# Designing a minibinder against a Pseudoalteromonas DUF2384 protein

A tyrosine on one of the target's helices, with a lysine and a methionine close by, marks the site studied here. The target is a DUF2384 domain-containing protein from Pseudoalteromonas, and the binder is a 63-residue miniprotein. All structures and binding outcomes are computed, and none has been checked by experiment.

Target sequence: MTRSNVNLESTESALVALKAFFSIMTQWRVSEEEQRILLGNPTNEVFETWKCGEATSLEKDVFMRISYVIGIYKNLMTLFPKQNQANEWLHKPNKAFDGSTALGLMLLGQTVHLREVRRYLDAQL

Starting binder: MSRRKMTKEERKELKEAMLELAAIMAPTFAKKFGISEEEAYLVLAATYELEFEELMEEEEEEQ

Computed backbone of the complex, before any changes:
């Protein structure tokens, strides 16, 4: 039995990814409208389905978005010794983002914007 | 940083190291997300595999 790769399209993977995403959203205090943007603007009906743990699968783009968000969270835990400092970083203006916040950049709505923030944090480690 | 292409063995070692890191971090993330350690490992491993795929694609594009 082959176990070398995670199946990103499985129901189990989809549900776990969404649980992690929503836990992060609560910790970062990101509004539901903003959460929809980070997920690629699903309809309200689909978004509510995801919140209730009823997803059967996720498109690859949505998995990539969640993966970037988790990577950002992971990097922040490494960079900041206190949880509240890690959780507030996204909301602070940053010279690296021309005075905008990281969340503001992430809310531009494309998957590349999430990757840019994750890669910025990668460089800070 | 160096732009030397990784050998097949170096790529395998990097992927294995990233998955080992996921296993090490899983207990911490389980607490942070309120999920089981197995669930935390699953999501972290998936995240690292996607990062690995990105690194491999970038290496190809730098030819």
């Amino acid at each position: 039995m082959t176990r070398s790769n995670v199946n990103l399209e499985s129901t189990e993977s989809a549900l776990v990814a969404l649980k992690a995403f929503f836990s992060i959203m609560t910790q970062w205090r990101v509004s539901e409208e903003e959460q929809r943007i980070l997920l690629g603007n699903p309809t309200n009906e689909v978004f509510e389905t995801w919140k209730c743990g009823e997803a059967t699968s996720l498109e690859k783009d949505v998995f990539m978005r969640i993966s970037y968000v988790i990577g950002i969270y992971k990097n922040l835990m490494t960079l900041f010794p206190k949880q509240n400092q890690a959780n507030e970083w996204l909301h602070k203006p940053n010279k690296a983002f021309d005075g905008s916040t990281a969340l503001g950049l992430m809310l531009l709505g494309q998957t590349v914007h999430l990757r840019e923030v994750r890669r910025y944090l990668d460089a800070q480690l | 940083m160096s732009r030397r292409k990784m050998t097949k063995e170096e790529r395998k070692e990097l992927k294995e190291a990233m998955l080992e890191l996921a296993a090490i971090m899983a207990p911490t993330f389980a607490k942070k997300f309120g999920i089981s350690e197995e669930e935390a490992y699953l999501v972290l491993a998936a995240t690292y595999e996607l990062e690995f795929e990105e690194l491999m694609e970038e290496e190809e594009e730098e030819q």

That tyrosine is the target's Tyr73, which meets the binder's first helix. The binder's second helix runs past target Val16, Phe63 and Met64 toward Arg118 and Arg119. Each round alters the best design so far, and substitutions always refer to the binder.

## Round 1: Phe29Asn/Glu39Asp

Binder Phe29, in the first helix, rests against target Tyr73, Lys74 and Met77. Glu39, in the second, touches target Val16 and forms a salt bridge with Lys19.

The variant ranks far worse, and no reliable complex emerges. Asparagine removes a broad nonpolar surface, while aspartate shortens the acid's reach; either could be responsible.

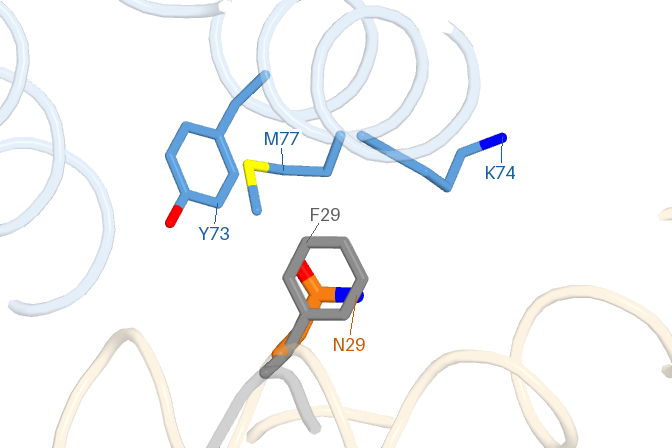
Phe29Asn beside target Tyr73, Lys74 and Met77, with the old side chain gray, the new one orange and target residues blue. Here and below, any dashes link polar atoms that lie close in one sampled model; the text follows the consensus of the predictions, so the two can differ.

## Round 2: Glu39Asp/Glu49Lys

The shortening of Glu39, partner of target Lys19, now accompanies a charge reversal at second-helix Glu49, which only grazes target Asn5 and Val6.

Predicted binding is far weaker, with the binder's placement uncertain. Aspartate is common to both setbacks, suggesting that length matters at position 39, but it is never tested alone.

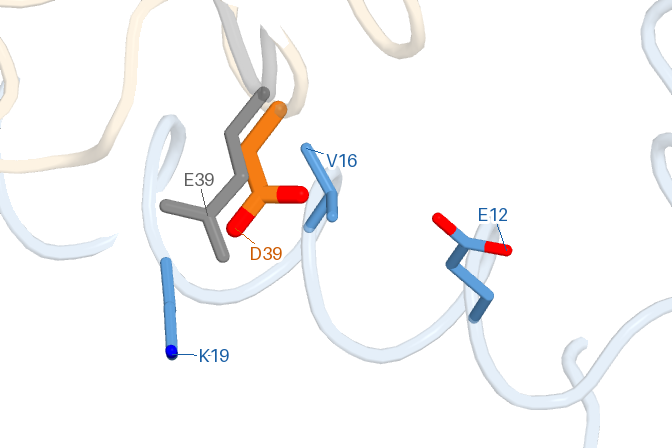
Glu39Asp with target Glu12, Val16 and Lys19.

## Round 3: Glu49Tyr/Glu54Leu

Both second-helix glutamates lose their charge. Glu49 is peripheral, whereas Glu54 hydrogen-bonds to target Tyr68 and pairs with Arg118.

The calculation strongly disfavors the change and settles on no dependable arrangement. Leucine can make neither of Glu54's polar interactions, a plausible cause, although Tyr49 may contribute.

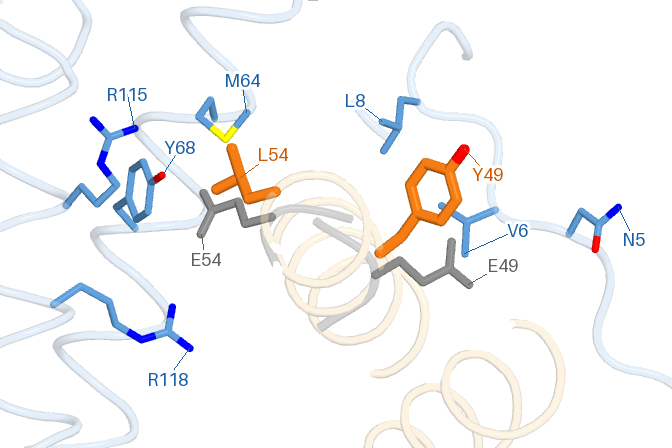
Glu54Leu and Glu49Tyr with target residues including Asn5, Val6, Tyr68 and Arg118.

## Round 4: Phe29Met/Glu51Ala

Phe29 covers the patch around target Tyr73, and second-helix Glu51 lies along target Arg118 in a salt bridge.

This is a poorer predicted binder. Met29 keeps the ring's partners, but Ala51 scarcely reaches Arg118. Binder Glu54 also loses its bridge to Arg118, and it and Glu58 pair with target Arg115. The cost may come from this rearrangement or from exchanging a flat ring for a flexible chain.

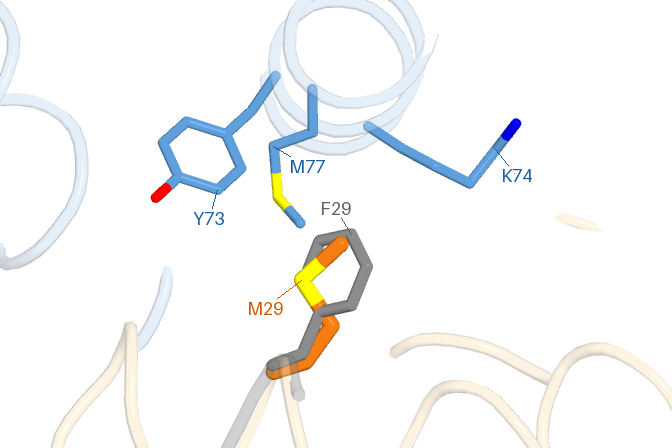
Phe29Met against target Tyr73, Lys74 and Met77.

## Round 5: Leu50Val/Glu54Asp

Two second-helix side chains shrink: Leu50, which contacts target Leu8, Phe63 and Met64, and Glu54, which engages Tyr68 and Arg118.

The design ranks worse. Asp54 retains the hydrogen bond and salt bridge, though it no longer lies against Tyr68. Val50 touches Met64, Ser67 and Tyr68 but loses Leu8 and Phe63, so reduced nonpolar burial is a reasonable explanation.

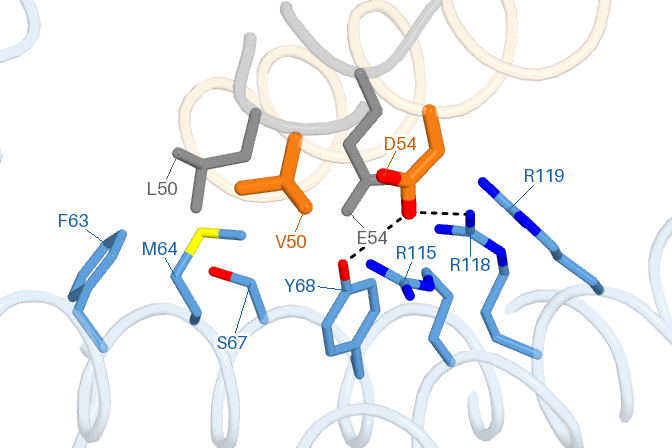
Glu54Asp and Leu50Val with target residues including Phe63, Met64, Tyr68 and Arg118.

## Round 6: Phe29Asn/Lys32Tyr

Phe29 and its first-helix neighbor Lys32 both contact target Tyr73 and Met77. Lys32 also hydrogen-bonds to Gln83 and, through backbone, to Ser23 and Gln27.

This variant is predicted to bind far more weakly and cannot be placed with confidence. A second setback involving Asn29 hints that a small polar group suits this patch badly, though Tyr32's share is unknown.

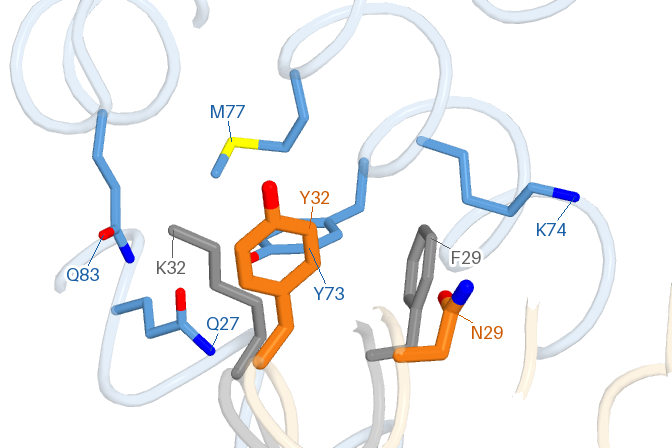
Lys32Tyr and Phe29Asn near target Gln27, Tyr73, Lys74, Met77 and Gln83.

## Round 7: Glu39Trp/Glu54Trp

Tryptophan replaces the glutamates that pair with target Lys19 and Arg118.

The result ranks far worse, without a trustworthy bound structure. Lost charge pairing and added bulk are both possible causes. The starting sequence remains the best design so far.

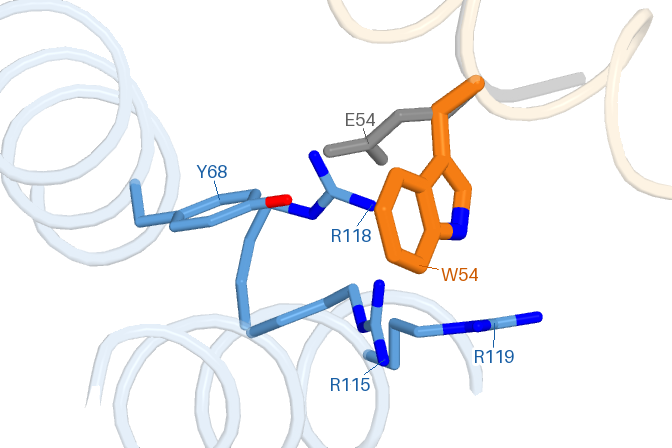
Glu54Trp, laid onto the earlier design's pose, with target Tyr68, Arg115, Arg118 and Arg119.

## Round 8: Ala45Glu/Tyr48Ser

In the second helix, Ala45 brushes target Val6, and Tyr48 leans on target Lys74.

The calculation favors this pair, and both substitutions are carried forward. Neither new residue makes a lasting contact with the target, so the contacts do not explain the gain. Removing the tyrosine might let the helix settle more comfortably.

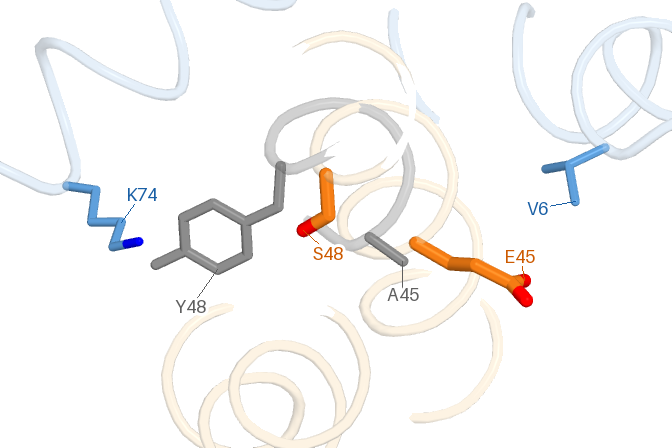
Tyr48Ser and Ala45Glu with target Val6 and Lys74.

## Round 9: Phe33Leu/Glu58Asp

Phe33, in the first helix, sits among target Ala20, Ser23, Ile24 and Tyr73. Glu58, late in the second, pairs with target Arg119.

The variant is predicted to bind more tightly and becomes the best design so far. Leu33 keeps the same neighbors and adds a backbone hydrogen bond to Ser23, as binder Lys32 loses its own. Asp58 preserves its salt bridge. Binder Phe29 trades Met77 for Ile70, and Leu44 reaches Lys74. The smaller leucine may allow closer seating, but the two substitutions cannot be separated.

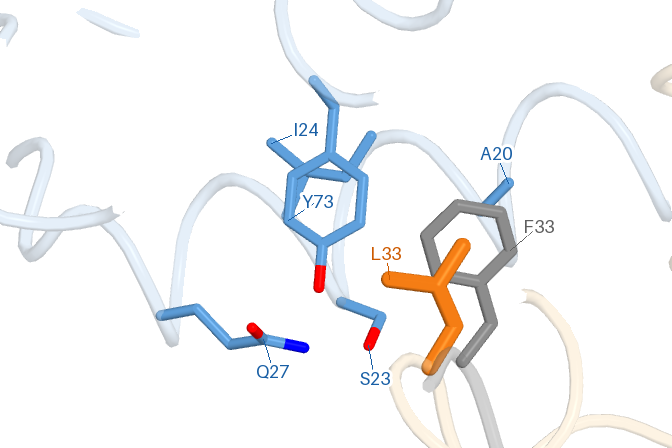
Phe33Leu among target Ala20, Ser23, Ile24, Gln27 and Tyr73.

## Round 10: Leu42Ile/Leu50Met

Along the second helix, Leu42 touches target Glu12 and Val16, while Leu50 touches Phe63 and Met64.

The ranking is essentially unchanged, and both leucines stay. Ile42 loses Val16, Met50 exchanges Phe63 for Ser67, and binder Glu51 loses its bridge to Arg118. These positions appear to tolerate nonpolar side chains of similar size.

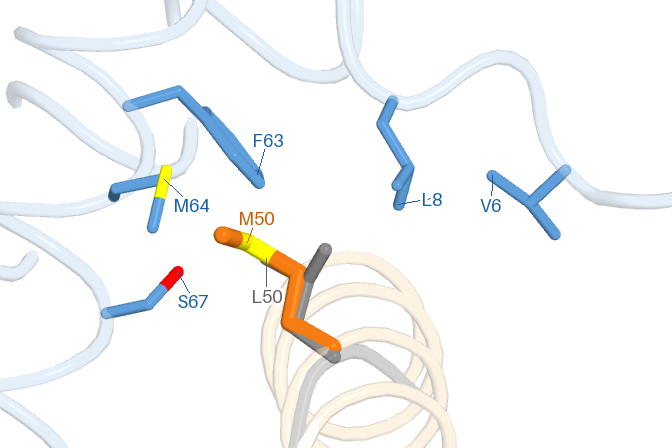
Leu50Met with target Val6, Leu8, Phe63, Met64 and Ser67.

## Round 11: Leu42His/Val43Tyr

Leu42 and the adjacent Val43 both meet target Val16, with Val43 also against Ala17.

This is a much poorer predicted binder, with no credible docking. Tyrosine may be too large for valine's space, and histidine brings polarity to a largely nonpolar contact.

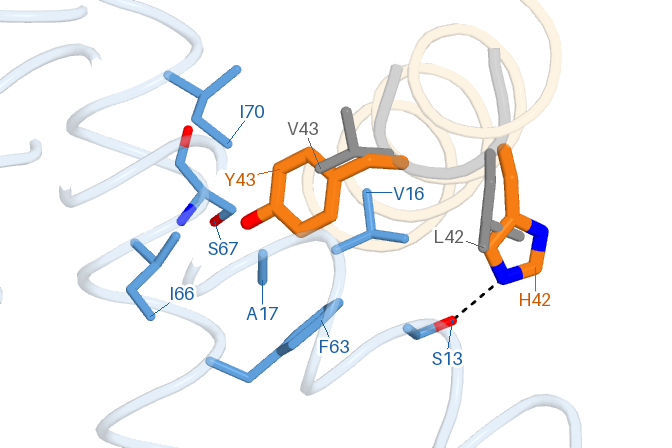
Val43Tyr and Leu42His with target residues including Val16, Ala17, Phe63 and Ile70.

## Round 12: Val43Tyr/Leu50Phe

Aromatic rings replace Val43, beside target Val16 and Ala17, and Leu50, beside Phe63 and Met64.

Again the design ranks far worse and its binding mode is unresolved. The recurrence of Tyr43 points toward crowding there, without clearing Phe50.

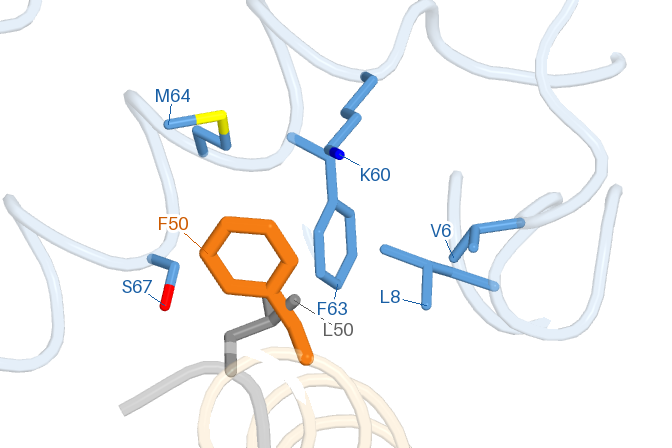
Leu50Phe with target residues including Leu8, Phe63, Met64 and Ser67.

## Round 13: Lys32Arg/Leu44Val

Lys32 now contacts target Met77 and hydrogen-bonds to Gln83 and, through backbone, Gln27. Second-helix Leu44 rests on target Lys74.

Binding is predicted to weaken. Arg32 keeps the Gln27 bond and lies against Tyr73, Met77 and Gln83, but loses the hydrogen bond to Gln83. Val44 has no persistent target contact, perhaps because it is too short; valine is also a poorer helix former.

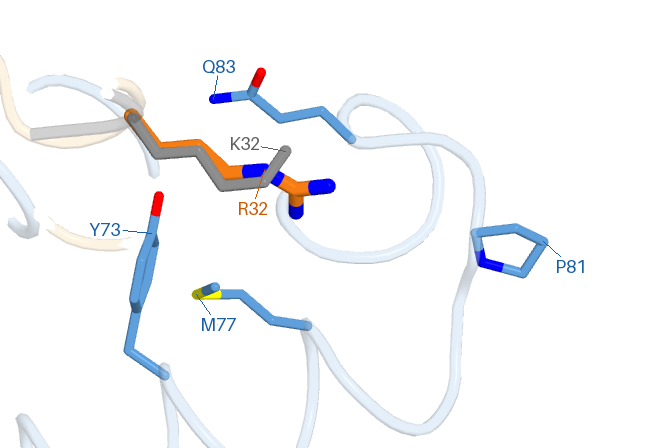
Lys32Arg with target Tyr73, Met77, Pro81 and Gln83.

## Round 14: Lys32Arg/Glu51Lys

The same substitution at Lys32, beside target Met77 and Gln83, is joined by a charge reversal at Glu51, which currently bridges to target Lys74 and Arg118.

This combination ranks better, and both substitutions are kept. Arg32 lies against Met77 and Gln83. Lys51 runs alongside Arg118 despite their like charges and forms a salt bridge with target Asp122, which may offset the repulsion. Binder Val43 shifts from Val16 to Ile70. Since Arg32 appears in both a loss and a gain, its companion substitutions probably account for the difference.

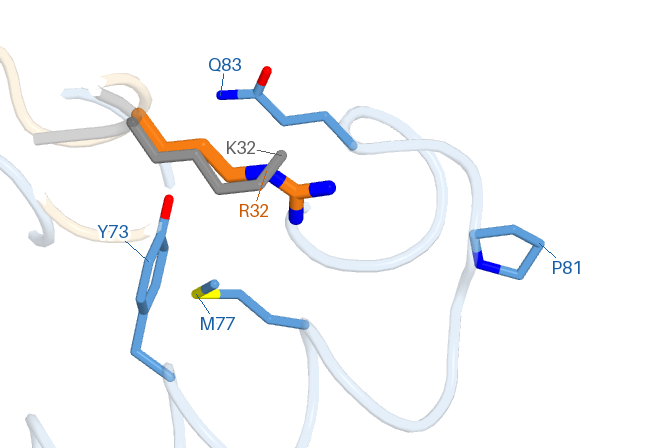
Lys32Arg beside target Tyr73, Met77, Pro81 and Gln83.

## Round 15: Arg32Lys/Ser48Tyr

Two positions return to their starting residues. Arg32 contacts target Gln27, Met77 and Gln83, while Ser48 only skims Lys74.

The calculation strongly disfavors the reversion. Lys32 regains its Gln83 hydrogen bond and Tyr48 its Lys74 contact, but binder Thr47 loses Ser67 and Ile70, and Leu50 loses Phe63. Together with round 8, this suggests that tyrosine at 48 holds the helix away from the target's center, although neither round isolates it.

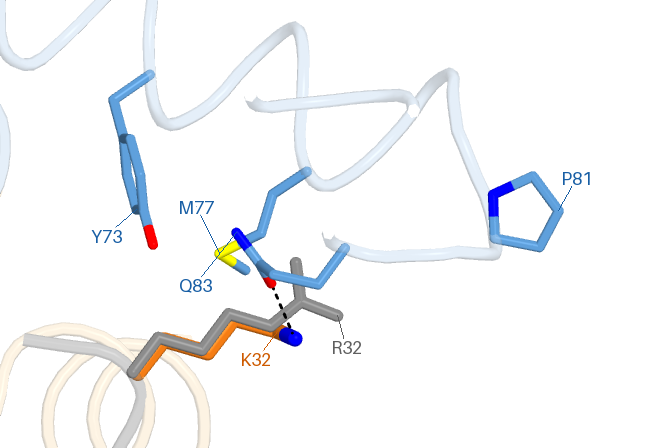
Arg32Lys with target Tyr73, Met77, Pro81 and Gln83.

## Round 16: Phe29Arg/Ala46Gly

Phe29 lies against target Ile70, Tyr73 and Met77, and second-helix Ala46 against Phe63.

Predicted binding is far weaker, and no convincing complex forms. Arginine would put a charge on a nonpolar patch near target Lys74, while glycine removes a contacting methyl group and may loosen the helix.

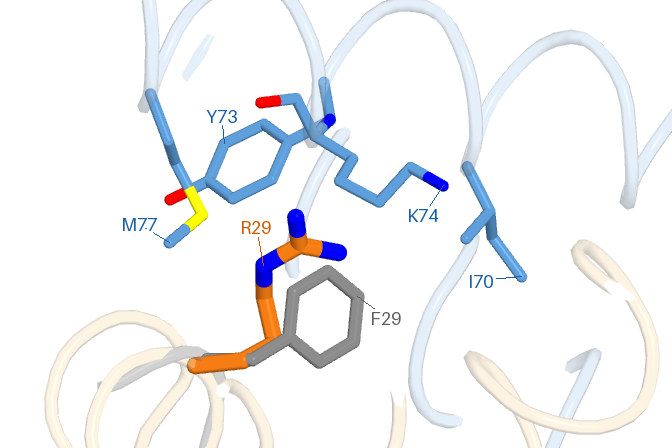
Phe29Arg, laid onto the earlier design's pose, with target Ile70, Tyr73, Lys74 and Met77.

## The resulting design

The best design overall comes from round 14 and carries Lys32Arg/Phe33Leu/Ala45Glu/Tyr48Ser/Glu51Lys/Glu58Asp. It ranks far better than the start, and its interface is predicted with confidence.

Final binder: MSRRKMTKEERKELKEAMLELAAIMAPTFAKRLGISEEEAYLVLEATSELKFEELMEDEEEEQ

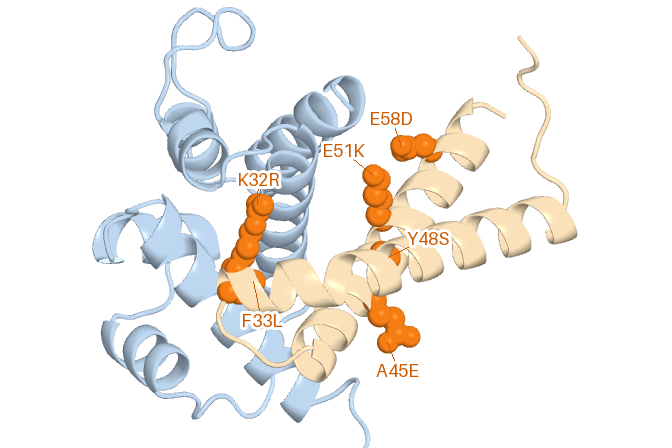
The final complex, with the target pale blue, the binder pale orange and side chains that differ from the start as orange spheres.

## What this target wants from a binder

The predictions favor a nonpolar center. Binder Phe29 and Leu33 surround target Tyr73, with Arg32 covering Met77 and Gln83. On the second helix, modest side chains at 42, 43, 46, 47 and 50 follow the surface formed by target Val16, Ala17, Phe63, Met64, Ser67 and Ile70. A small residue at 48 appears preferable to tyrosine.

Around this center, the calculation favors matched charges: binder Glu39 for target Lys19, Glu54 and Asp58 for the Arg118 and Arg119 region, and Lys51 for Asp122.

Disfavored designs include those with a polar or charged residue at 29, tyrosine at 43, glycine at 46, valine at 44 or 50, or a shortened or uncharged side chain at 39 or 54. Because substitutions always come in pairs, each of these preferences remains an inference.